# Reading a nanobody interface on a bacterial response regulator, one mutation at a time

The target was a response regulator from a Deltaproteobacteria bacterium, possibly one domain of a longer protein. Response regulators are bacterial signalling proteins, typically switched by phosphorylation of an aspartate.

Target sequence: MTTTTAEATILVVDDDADCRTILGHLLERSGYHTRRAASGEEAVRIALAEPIDVILLDVMMPGMDGFAVCEALHQAGKRIPIILLTARDDIDVRLEGMHRGVSEFLTKPINRIELLARVRAQLHIRDLARQLERVEGNLQALGHRTAPRS

The binder was a nanobody, a single antibody domain that recognises its target mainly through three loops, CDR1, CDR2 and CDR3. Residues are numbered sequentially along each chain as shown, not by an antibody numbering scheme.

Starting design: QVQLQESGGGLVQAGGSLRLSCAASGNVDDLLEYGWYRQAPGKERELVASILLDVLTKYADSVKGRFTISRDNAKNTVYLQMNSLKPEDTAVYYCAASEQIYSPSKIPKPSYFDYWGQGTQVTVSS

Co-folded model of the target and the binder:
């Protein structure tokens, strides 16, 4: 069994400074590295420039909202798992997220166990996706070497 | 299961000080927010102070500058230092705790808290 000690980096995006601080502290106490963004534009800039493993993203922000962030990252080819934070189970928010292919929703109030479980689940899914890409690459390389020469 | 036990209440002259303690026991590792609430006769329970993790504190306007909330995680105890007490501070004081994060930027409502103590009486005589 191979155990990595590398810790994931979670980008916390919320225009409310208290929310950013609390969520960041909660994640850091659980062993994650965090980056914090006060706006959607800042979030996109960070996610394009740095290795981010999961994004915690408040939906309701002035200017560039959470859905606009999702679209900007999708158009840039970034496939970072996104967990959208919403104040409640809002049908309009869920419908819009489904249209945009959002990975996960988390409704407030947030407890530590639920938040961390969803972050771990998204990291696991990303790890499996990376393993699949490596397997596909190995199969293509093997097929190329064994291709008939007739 | 969590249990909360307040102590430190009593009778004090106006201008005096008291320190309330709230000892948490049971399954306390998941508690994220503590609050002190008070209820005077005939009034609704109102927030006095809250502390979320060890980072974010909030105070009612009527106690700012006079009361200080603090937390000792090694003892699983929350304190309310009450200075410059006034007769208007007379109430039963309750400790409350939550395993959830509701709205860090807003004053927490009593309904946000899952666990409550039995209360301790504070009486401030003129």
């Amino acid at each position: 069994m191979t155990t990595t000690t590398a810790e994931a980096t979670i980008l916390v995006v919320d225009d409310d400074a208290d929310c950013r601080t609390i969520l960041g502290h909660l994640l850091e106490r659980s062993g994650y590295h965090t980056r914090r963004a006060a706006s959607g534009e800042e979030a996109v800039r960070i996610a394009l420039a740095e290795p981010i493993d999961v994004i915690l993203l408040d939906v309701m922000m002035p200017g560039m909202d959470g859905f606009a962030v999702c679209e900007a990252l999708h158009q840039a080819g970034k496939r970072i798992p996104i967990i959208l934070l919403t104040a409640r189970d809002d049908i309009d928010v869920r419908l819009e997220g489904m249209h945009r292919g959002v990975s996960e929703f988390l409704t407030k109030p947030i407890n530590r166990i639920e938040l961390l479980a969803r972050v771990r689940a998204q990291l696991h899914i990303r790890d499996l996706a990376r393993q699949l890409e490596r397997v596909e690459g190995n199969l293509q390389a093997l097929g190329h070497r064994t291709a008939p020469r007739s | 299961q969590v249990q909360l036990q307040e102590s430190g209440g009593g009778l004090v002259q106006a201008g005096g000080s008291l320190r309330l303690s709230c000892a948490a026991s049971g399954n306390v590792d998941d508690l994220l927010e503590y609050g002190w609430y008070r209820q005077a006769p005939g009034k609704e329970r109102e927030l006095v102070a809250s502390i979320l993790l060890d980072v974010l504190t909030k105070y009612a306007d009527s106690v700012k500058g006079r009361f200080t909330i603090s937390r000792d995680n090694a003892k699983n105890t929350v304190y309310l230092q009450m200075n410059s007490l006034k007769p208007e501070d007379t109430a039963v004081y309750y400790c409350a705790a939550s395993e959830q994060i509701y709205s860090p930027s807003k004053i927490p409502k009593p309904s946000y808290f899952d666990y409550w103590g039995q209360g301790t009486q504070v009486t401030v005589s003129s």

All the structures here, and every outcome drawn from them, were computed by judging the modelled binding interface; nothing was measured in a laboratory.

The starting design sat against two neighbouring parts of the target: a helical stretch running from about Asp18 to Arg29, and the segment from Pro109 to Ile113. Three kinds of contact held it there. CDR2 laid Leu52, Leu53 and Leu56 against the target's Ile22 and Val55 against His25, while binder Asp54 and Lys58 formed salt bridges with target Arg29 and Asp18. CDR3 placed Gln100 and Tyr102 on Pro109, set Ile101 against Ile22 and Ile110, and fitted Pro104 and Ser105 around Asp18, with Ser105 also hydrogen-bonding to Asp16. CDR1 worked at the edge, where Asp30 paired with Arg112 and touched Ile113, and Leu32 rested on Arg112.

Each design below was compared with the baseline, meaning the best design up to that point. As you read, try to guess each outcome from the mutation alone.

## 1. D30N

Adding D30N to the binder was predicted to make binding tighter, so this design became the baseline. Residue 30 lies in CDR1, facing target Arg112 and Ile113. Asp30 had formed a salt bridge with Arg112; Asn30 is neutral, and replaced it with a hydrogen bond to the same arginine while staying against Ile113. Losing a charge pair would not normally look like an advantage. The model also showed CDR2 Val55 newly resting on target Ile22, which may have contributed, but the contacts do not settle why the change helped.

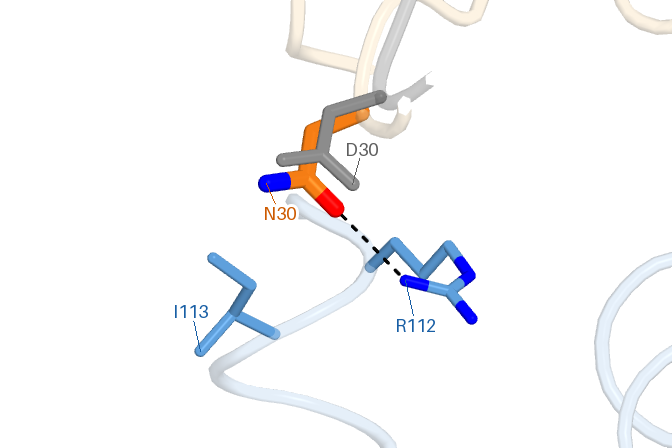
D30N in CDR1, with the old side chain in gray, the new one in orange, and target residues Arg112 and Ile113 in blue. The close-ups each come from a single predicted structure, whose polar contacts are dashed; some don't hold up in repeat predictions, and the text doesn't count them.

## 2. L32I/Y112D

For L32I/Y112D, predicted binding improved over the baseline, and both mutations were carried forward. Residue 32 is in CDR1, and Leu32 had rested on target Arg112. Ile32 did the same, as might be expected of a nonpolar side chain of equal size. Residue 112 of the binder, late in CDR3, had no steady contact with the target either as tyrosine or as aspartate. The listed contacts therefore do not explain the gain, and since the two mutations arrived together, neither can be given the credit.

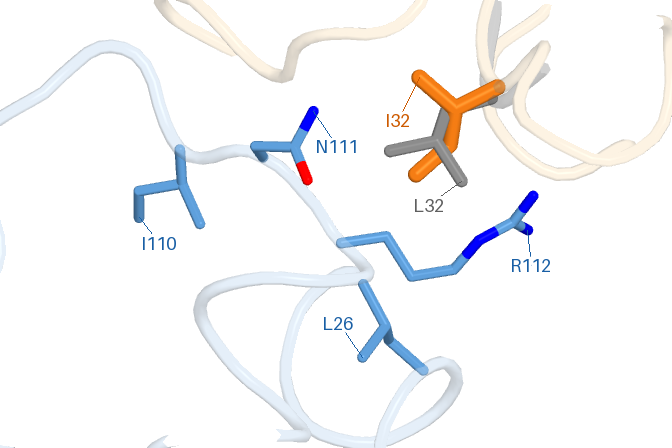
L32I in CDR1, shown with target residues Leu26, Ile110, Asn111 and Arg112.

## 3. V55A/S105P

Predicted binding to the target was examined for the V55A/S105P variant, and the result was a large loss relative to the baseline, which stayed as it was. In the baseline, CDR2 Val55 filled space against target Ile22 and His25, and CDR3 Ser105 hydrogen-bonded to Asp16. The model gave no reliable placement for the variant, so its new contacts cannot be read. One plausible inference is that both changes took something away: alanine is smaller than valine, and proline has no side-chain hydroxyl with which to replace serine's hydrogen bond. How much each mattered is unknown.

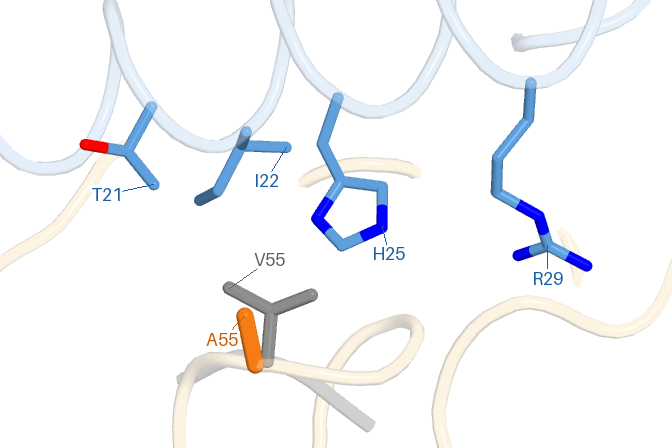
V55A in CDR2, shown with target residues Thr21, Ile22, His25 and Arg29.

## 4. N30Y/S105N

In the N30Y/S105N variant, the predicted interaction with the target was weakened, and the baseline was kept. By this point Asn30 was mainly resting against target Ile113, and Tyr30 did likewise. In CDR3, Asn105 preserved Ser105's hydrogen bond to Asp16 and lay against that residue as well. Binder Leu53 even gained contact with His25. On paper nothing was lost, so the contacts do not explain the decline. It is a useful caution: a fuller list of contacts does not guarantee a better predicted interface.

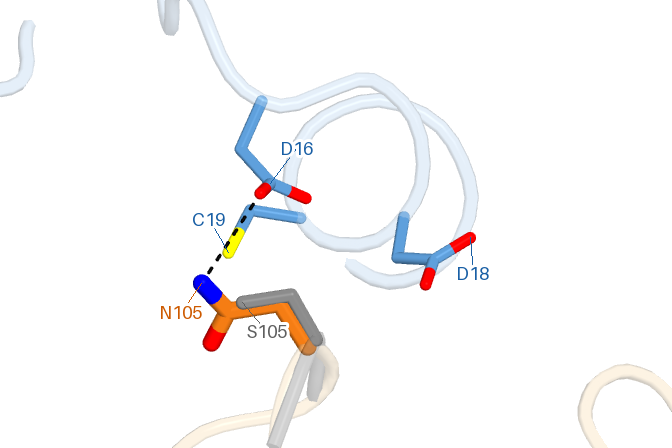
S105N in CDR3, shown with target residues Asp16, Asp18 and Cys19.

## 5. V55T/Y102D

Adding V55T/Y102D to the binder was predicted to make binding much weaker, so neither mutation was kept. In CDR2, Thr55 still covered target Ile22 and His25 as Val55 had, and added a hydrogen bond to His25. In CDR3, Asp102 remained against Pro109, where Tyr102 had been. Elsewhere, the salt bridge between binder Lys58 and target Asp18 disappeared. A likely contributor is the swap at 102, since a small, charged aspartate is a poor substitute for a broad aromatic ring beside a proline, though the pairing leaves the share of each mutation open.

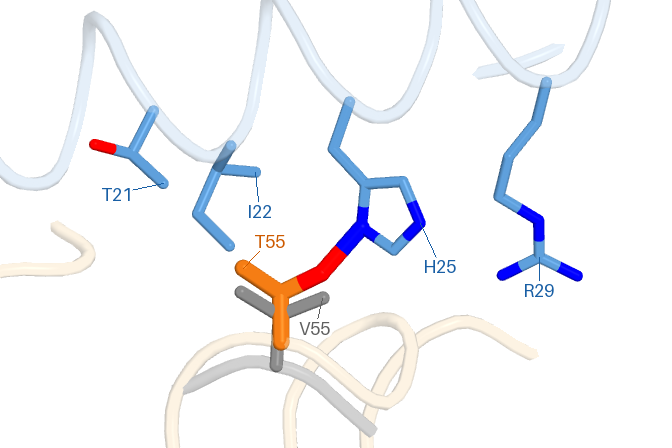
V55T in CDR2, shown with target residues Thr21, Ile22, His25 and Arg29.

## 6. L53G/Q100L

For L53G/Q100L, predicted binding improved over the baseline, and the pair was carried forward. In CDR2, Leu53 had lain against target Ile22 and Leu26. Gly53 has no side chain to do that, but its backbone hydrogen-bonded to His25. In CDR3, Gln100 had touched Pro109, whereas Leu100 covered both Pro109 and Asn111. Nearby, Val55 and Leu56 each gained contact with Thr21. A nonpolar leucine plausibly suits the proline better than a polar glutamine does, but the two mutations were not tested apart.

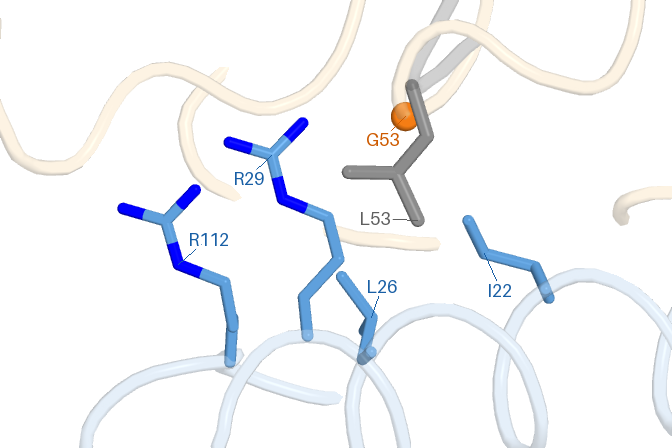
L53G in CDR2, shown with target residues Ile22, Leu26, Arg29 and Arg112.

## 7. D29Q

Predicted binding to the target was examined for the D29Q variant, and the result was parity with the baseline, which stayed in place. Residue 29 opens the CDR1 contact region. Asp29 touched target Arg112 through a hydrogen bond from its backbone, not its side chain, and Gln29 made the same backbone contact. That offers a simple reading: when the backbone does the work, exchanging the side chain, even with the loss of a negative charge, may change little.

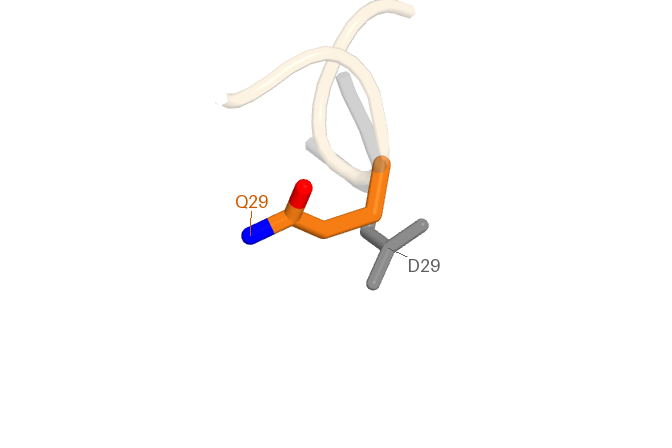
D29Q in CDR1, where no target residue is close enough to be drawn.

## 8. L31P

In the L31P variant, the predicted interaction with the target was preserved at about the baseline's level, and the baseline was not replaced. Leu31, also in CDR1, made only glancing contact with target Arg112, and Pro31 did the same. With so little of this side chain engaged, there was probably not much for the mutation to disturb.

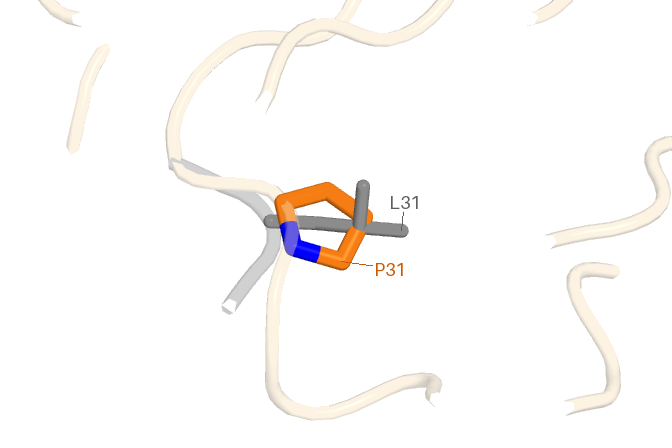
L31P in CDR1, where no target residue is close enough to be drawn.

## 9. N30E/I32E

Adding N30E/I32E to the binder was predicted to make binding much weaker, and the baseline stood. Both residues are in CDR1. In the baseline, Asn30 lightly touched target Arg112 and Ile113, and Ile32 lightly touched Leu26 and Arg112. Glu30 settled against Ile113, while Glu32 lay on Arg112 and formed a salt bridge with it. The new charge pair evidently did not rescue the design. Perhaps replacing nonpolar Ile32 with a charged residue cost more than the salt bridge returned, but the effects of the two glutamates cannot be separated.

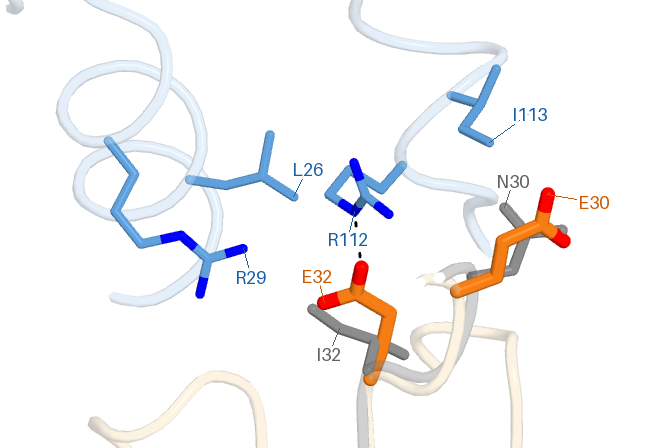
N30E and I32E in CDR1, shown with target residues Leu26, Arg29, Arg112 and Ile113.

## 10. P104Y/S105H

For P104Y/S105H, predicted binding deteriorated sharply versus the baseline, and neither mutation was kept. In CDR3, Pro104 had nestled against target Asp18, Cys19 and Ile22, and Ser105 had hydrogen-bonded to Asp16 while touching Asp18. Tyr104 and His105 held no steady contact with the target at all. Ile101 gained contact with Ile110 and Ser103 with Cys19, but these did not make up the difference. Tyrosine and histidine are much bulkier than proline and serine, so they may simply not have fitted the same space.

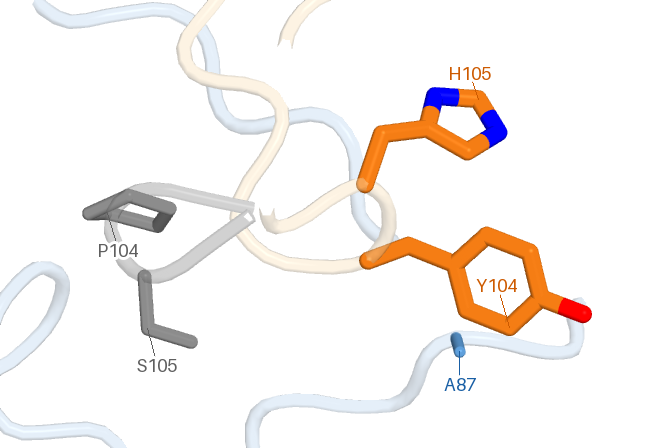
P104Y and S105H in CDR3, with the old binder laid onto the new pose and target residue Ala87 drawn.

## 11. L100I/Y102G

Predicted binding to the target was examined for the L100I/Y102G variant, and the result was a large loss relative to the baseline, which remained unchanged. In CDR3, Leu100 had covered target Pro109 and Asn111; Ile100 kept only the proline. Tyr102 had also lain on Pro109, but Gly102 hardly reached it. In CDR2, Val55 lost its contact with Ile22, and Lys58 its salt bridge with Asp18. Removing the tyrosine's side chain is the more drastic change and a reasonable suspect, though not an isolated one.

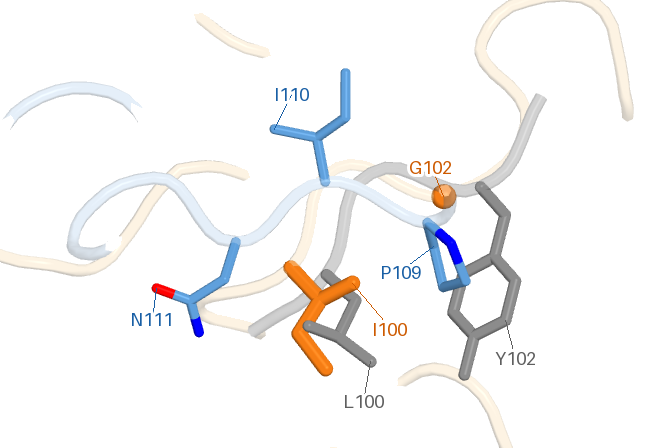
L100I and Y102G in CDR3, shown with target residues Pro109, Ile110 and Asn111.

## 12. I101T

In the I101T variant, the predicted interaction with the target was greatly weakened, and the baseline was retained. Ile101 sits in CDR3, where its side chain lay against target Ile22 and its backbone hydrogen-bonded to the backbone of Ile110. The variant could not be placed with confidence, so what Thr101 touched is unknown. Because this mutation was made alone, the loss belongs to it. Threonine is smaller and more polar than isoleucine, which probably makes it a poorer partner for nonpolar Ile22.

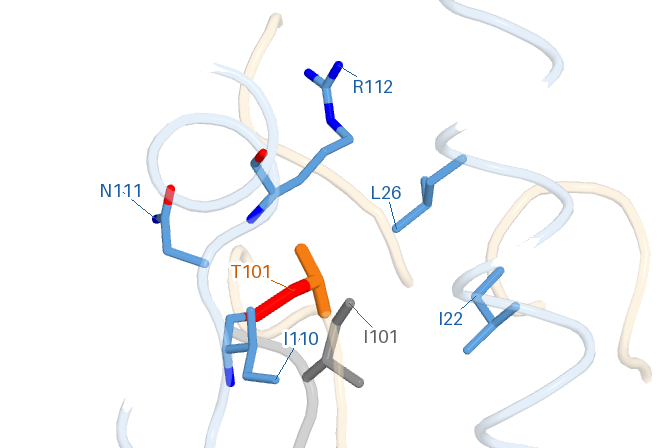
I101T in CDR3, shown with target residues Ile22, Leu26, Ile110, Asn111 and Arg112.

## 13. D54W/Y102M

Adding D54W/Y102M to the binder was predicted to make binding much weaker, so the baseline carried on. In CDR2, Asp54 had formed a salt bridge with target Arg29. Trp54 lay over Arg29 and Leu26 instead, but tryptophan has no negative charge to pair with the arginine, a likely part of the cost. In CDR3, Met102 stayed against Pro109, as Tyr102 had. Ile101 gained contact with Ile110, while Val55 lost Thr21 and Ile22. The two mutations cannot be weighed separately.

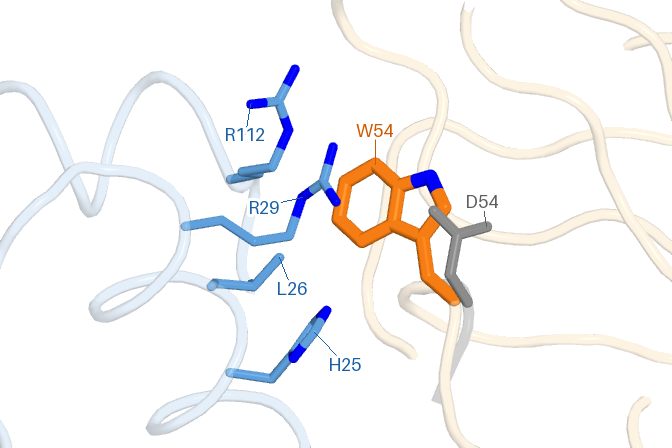
D54W in CDR2, shown with target residues His25, Leu26, Arg29 and Arg112.

## 14. D29L/L31S

For D29L/L31S, predicted binding deteriorated versus the baseline, and neither mutation was adopted. Both lie in CDR1. Leu29 kept the backbone hydrogen bond to target Arg112, and Ser31 grazed that arginine much as Leu31 had. Ile101 also gained contact with Ile110. These contacts do not account for the loss. The result does show that tolerance of one substitution at a position, as with D29Q or L31P, need not extend to others.

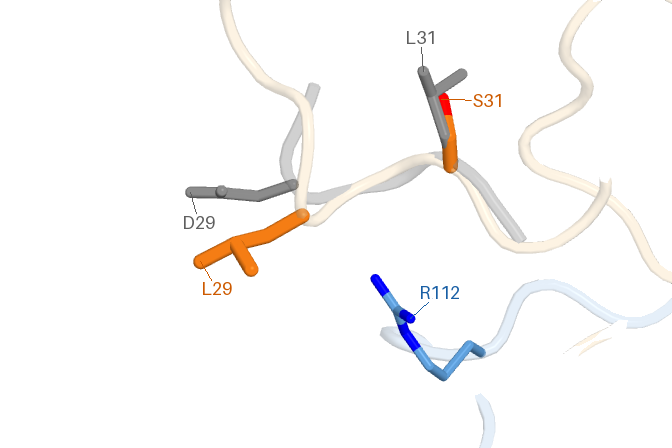
D29L and L31S in CDR1, shown with target residue Arg112.

## 15. L31Q/Y102L

Predicted binding to the target was examined for the L31Q/Y102L variant, and the result was a large loss relative to the baseline, which was kept. Leu31 had only brushed target Arg112, whereas CDR3 Tyr102 had lain squarely on Pro109. The model found no dependable placement for the variant, so neither new side chain's contacts can be described. Leucine is nonpolar but lacks tyrosine's aromatic ring, which may matter beside the proline; the contribution of Gln31 remains unresolved.

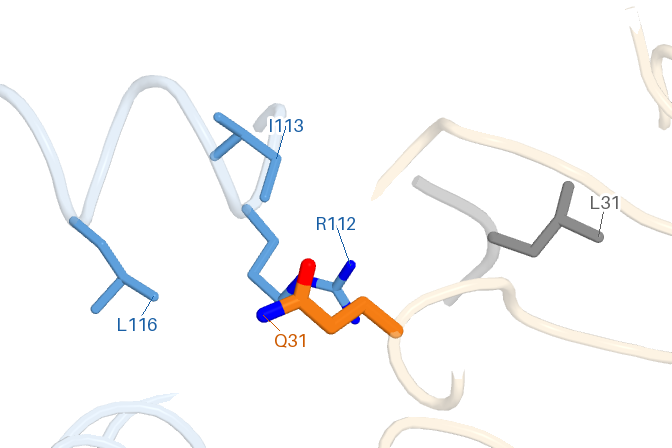
L31Q in CDR1, with the variant laid onto the earlier design's pose and target residues Arg112, Ile113 and Leu116 drawn.

## 16. D29A/L100G

In the D29A/L100G variant, the predicted interaction with the target was greatly weakened, and the baseline was left unchanged. Ala29 retained the backbone hydrogen bond to target Arg112. In CDR3, Leu100 had covered Pro109 and Asn111, but Gly100 only skimmed Pro109 and Ile110, even as Ile101 gained contact with Ile110. The missing leucine side chain is the most visible loss and a plausible main cause, although the mutations came as a pair.

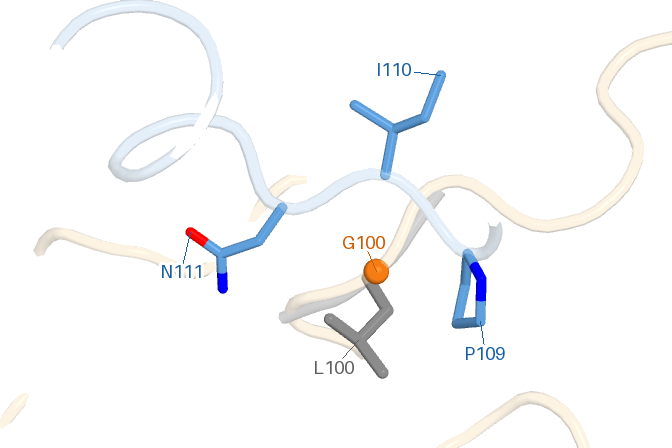
L100G in CDR3, shown with target residues Pro109, Ile110 and Asn111.

## The final design

The best design overall was the baseline set by L53G/Q100L, which also carried D30N and L32I/Y112D. Its predicted binding was far better than that of the starting design, and its interface was modelled with confidence.

Final design: QVQLQESGGGLVQAGGSLRLSCAASGNVDNLIEYGWYRQAPGKERELVASILGDVLTKYADSVKGRFTISRDNAKNTVYLQMNSLKPEDTAVYYCAASELIYSPSKIPKPSDFDYWGQGTQVTVSS

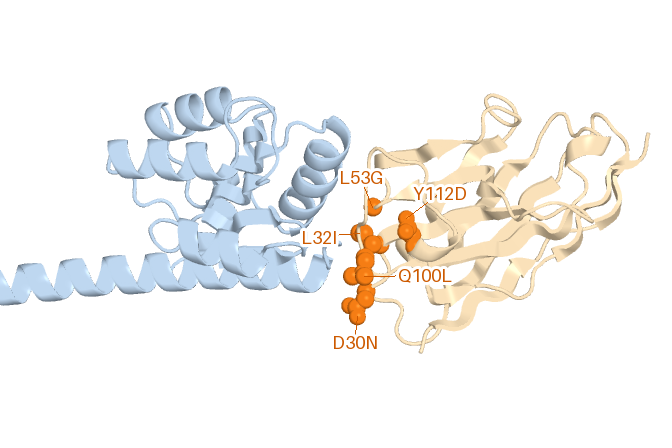
The whole final complex, with the target in pale blue, the binder in pale orange, and the side chains that differ from the starting design as orange spheres.

## What this target wants from a binder

The predictions favor a CDR3 that meets the target with mostly nonpolar side chains. Isoleucine at 101, set against target Ile22, has the clearest support, because I101T was tested alone. Tyrosine at 102, lying on Pro109, is also well supported: aspartate, glycine, methionine and leucine each appeared in a much weaker design, though always beside another mutation. Leucine at 100 arrived in an improved pair, and isoleucine and glycine there both appeared in much weaker ones. Compact Pro104 and Ser105 seem to suit the surface around Asp16, Asp18 and Ile22; bulkier replacements are best avoided.

In CDR2, the predictions favor valine at 55 for Thr21, Ile22 and His25, and aspartate at 54 to pair with Arg29, although all the evidence comes from paired mutations. Glycine at 53 was part of an improved pair. Leu52, Leu56 and Lys58 made contacts worth keeping, but were never varied.

CDR1 looks more forgiving in places. Glutamine at 29 and proline at 31 were each tolerated alone, yet other substitutions there accompanied losses. Asparagine at 30 improved on aspartate in a test of its own, and isoleucine at 32 came with an improved pair; placing glutamate at both was strongly unfavorable, despite a new salt bridge with Arg112. The broader lesson is to protect the contacts at the centre, and not to assume that an added contact will repay the loss of a well-fitted one.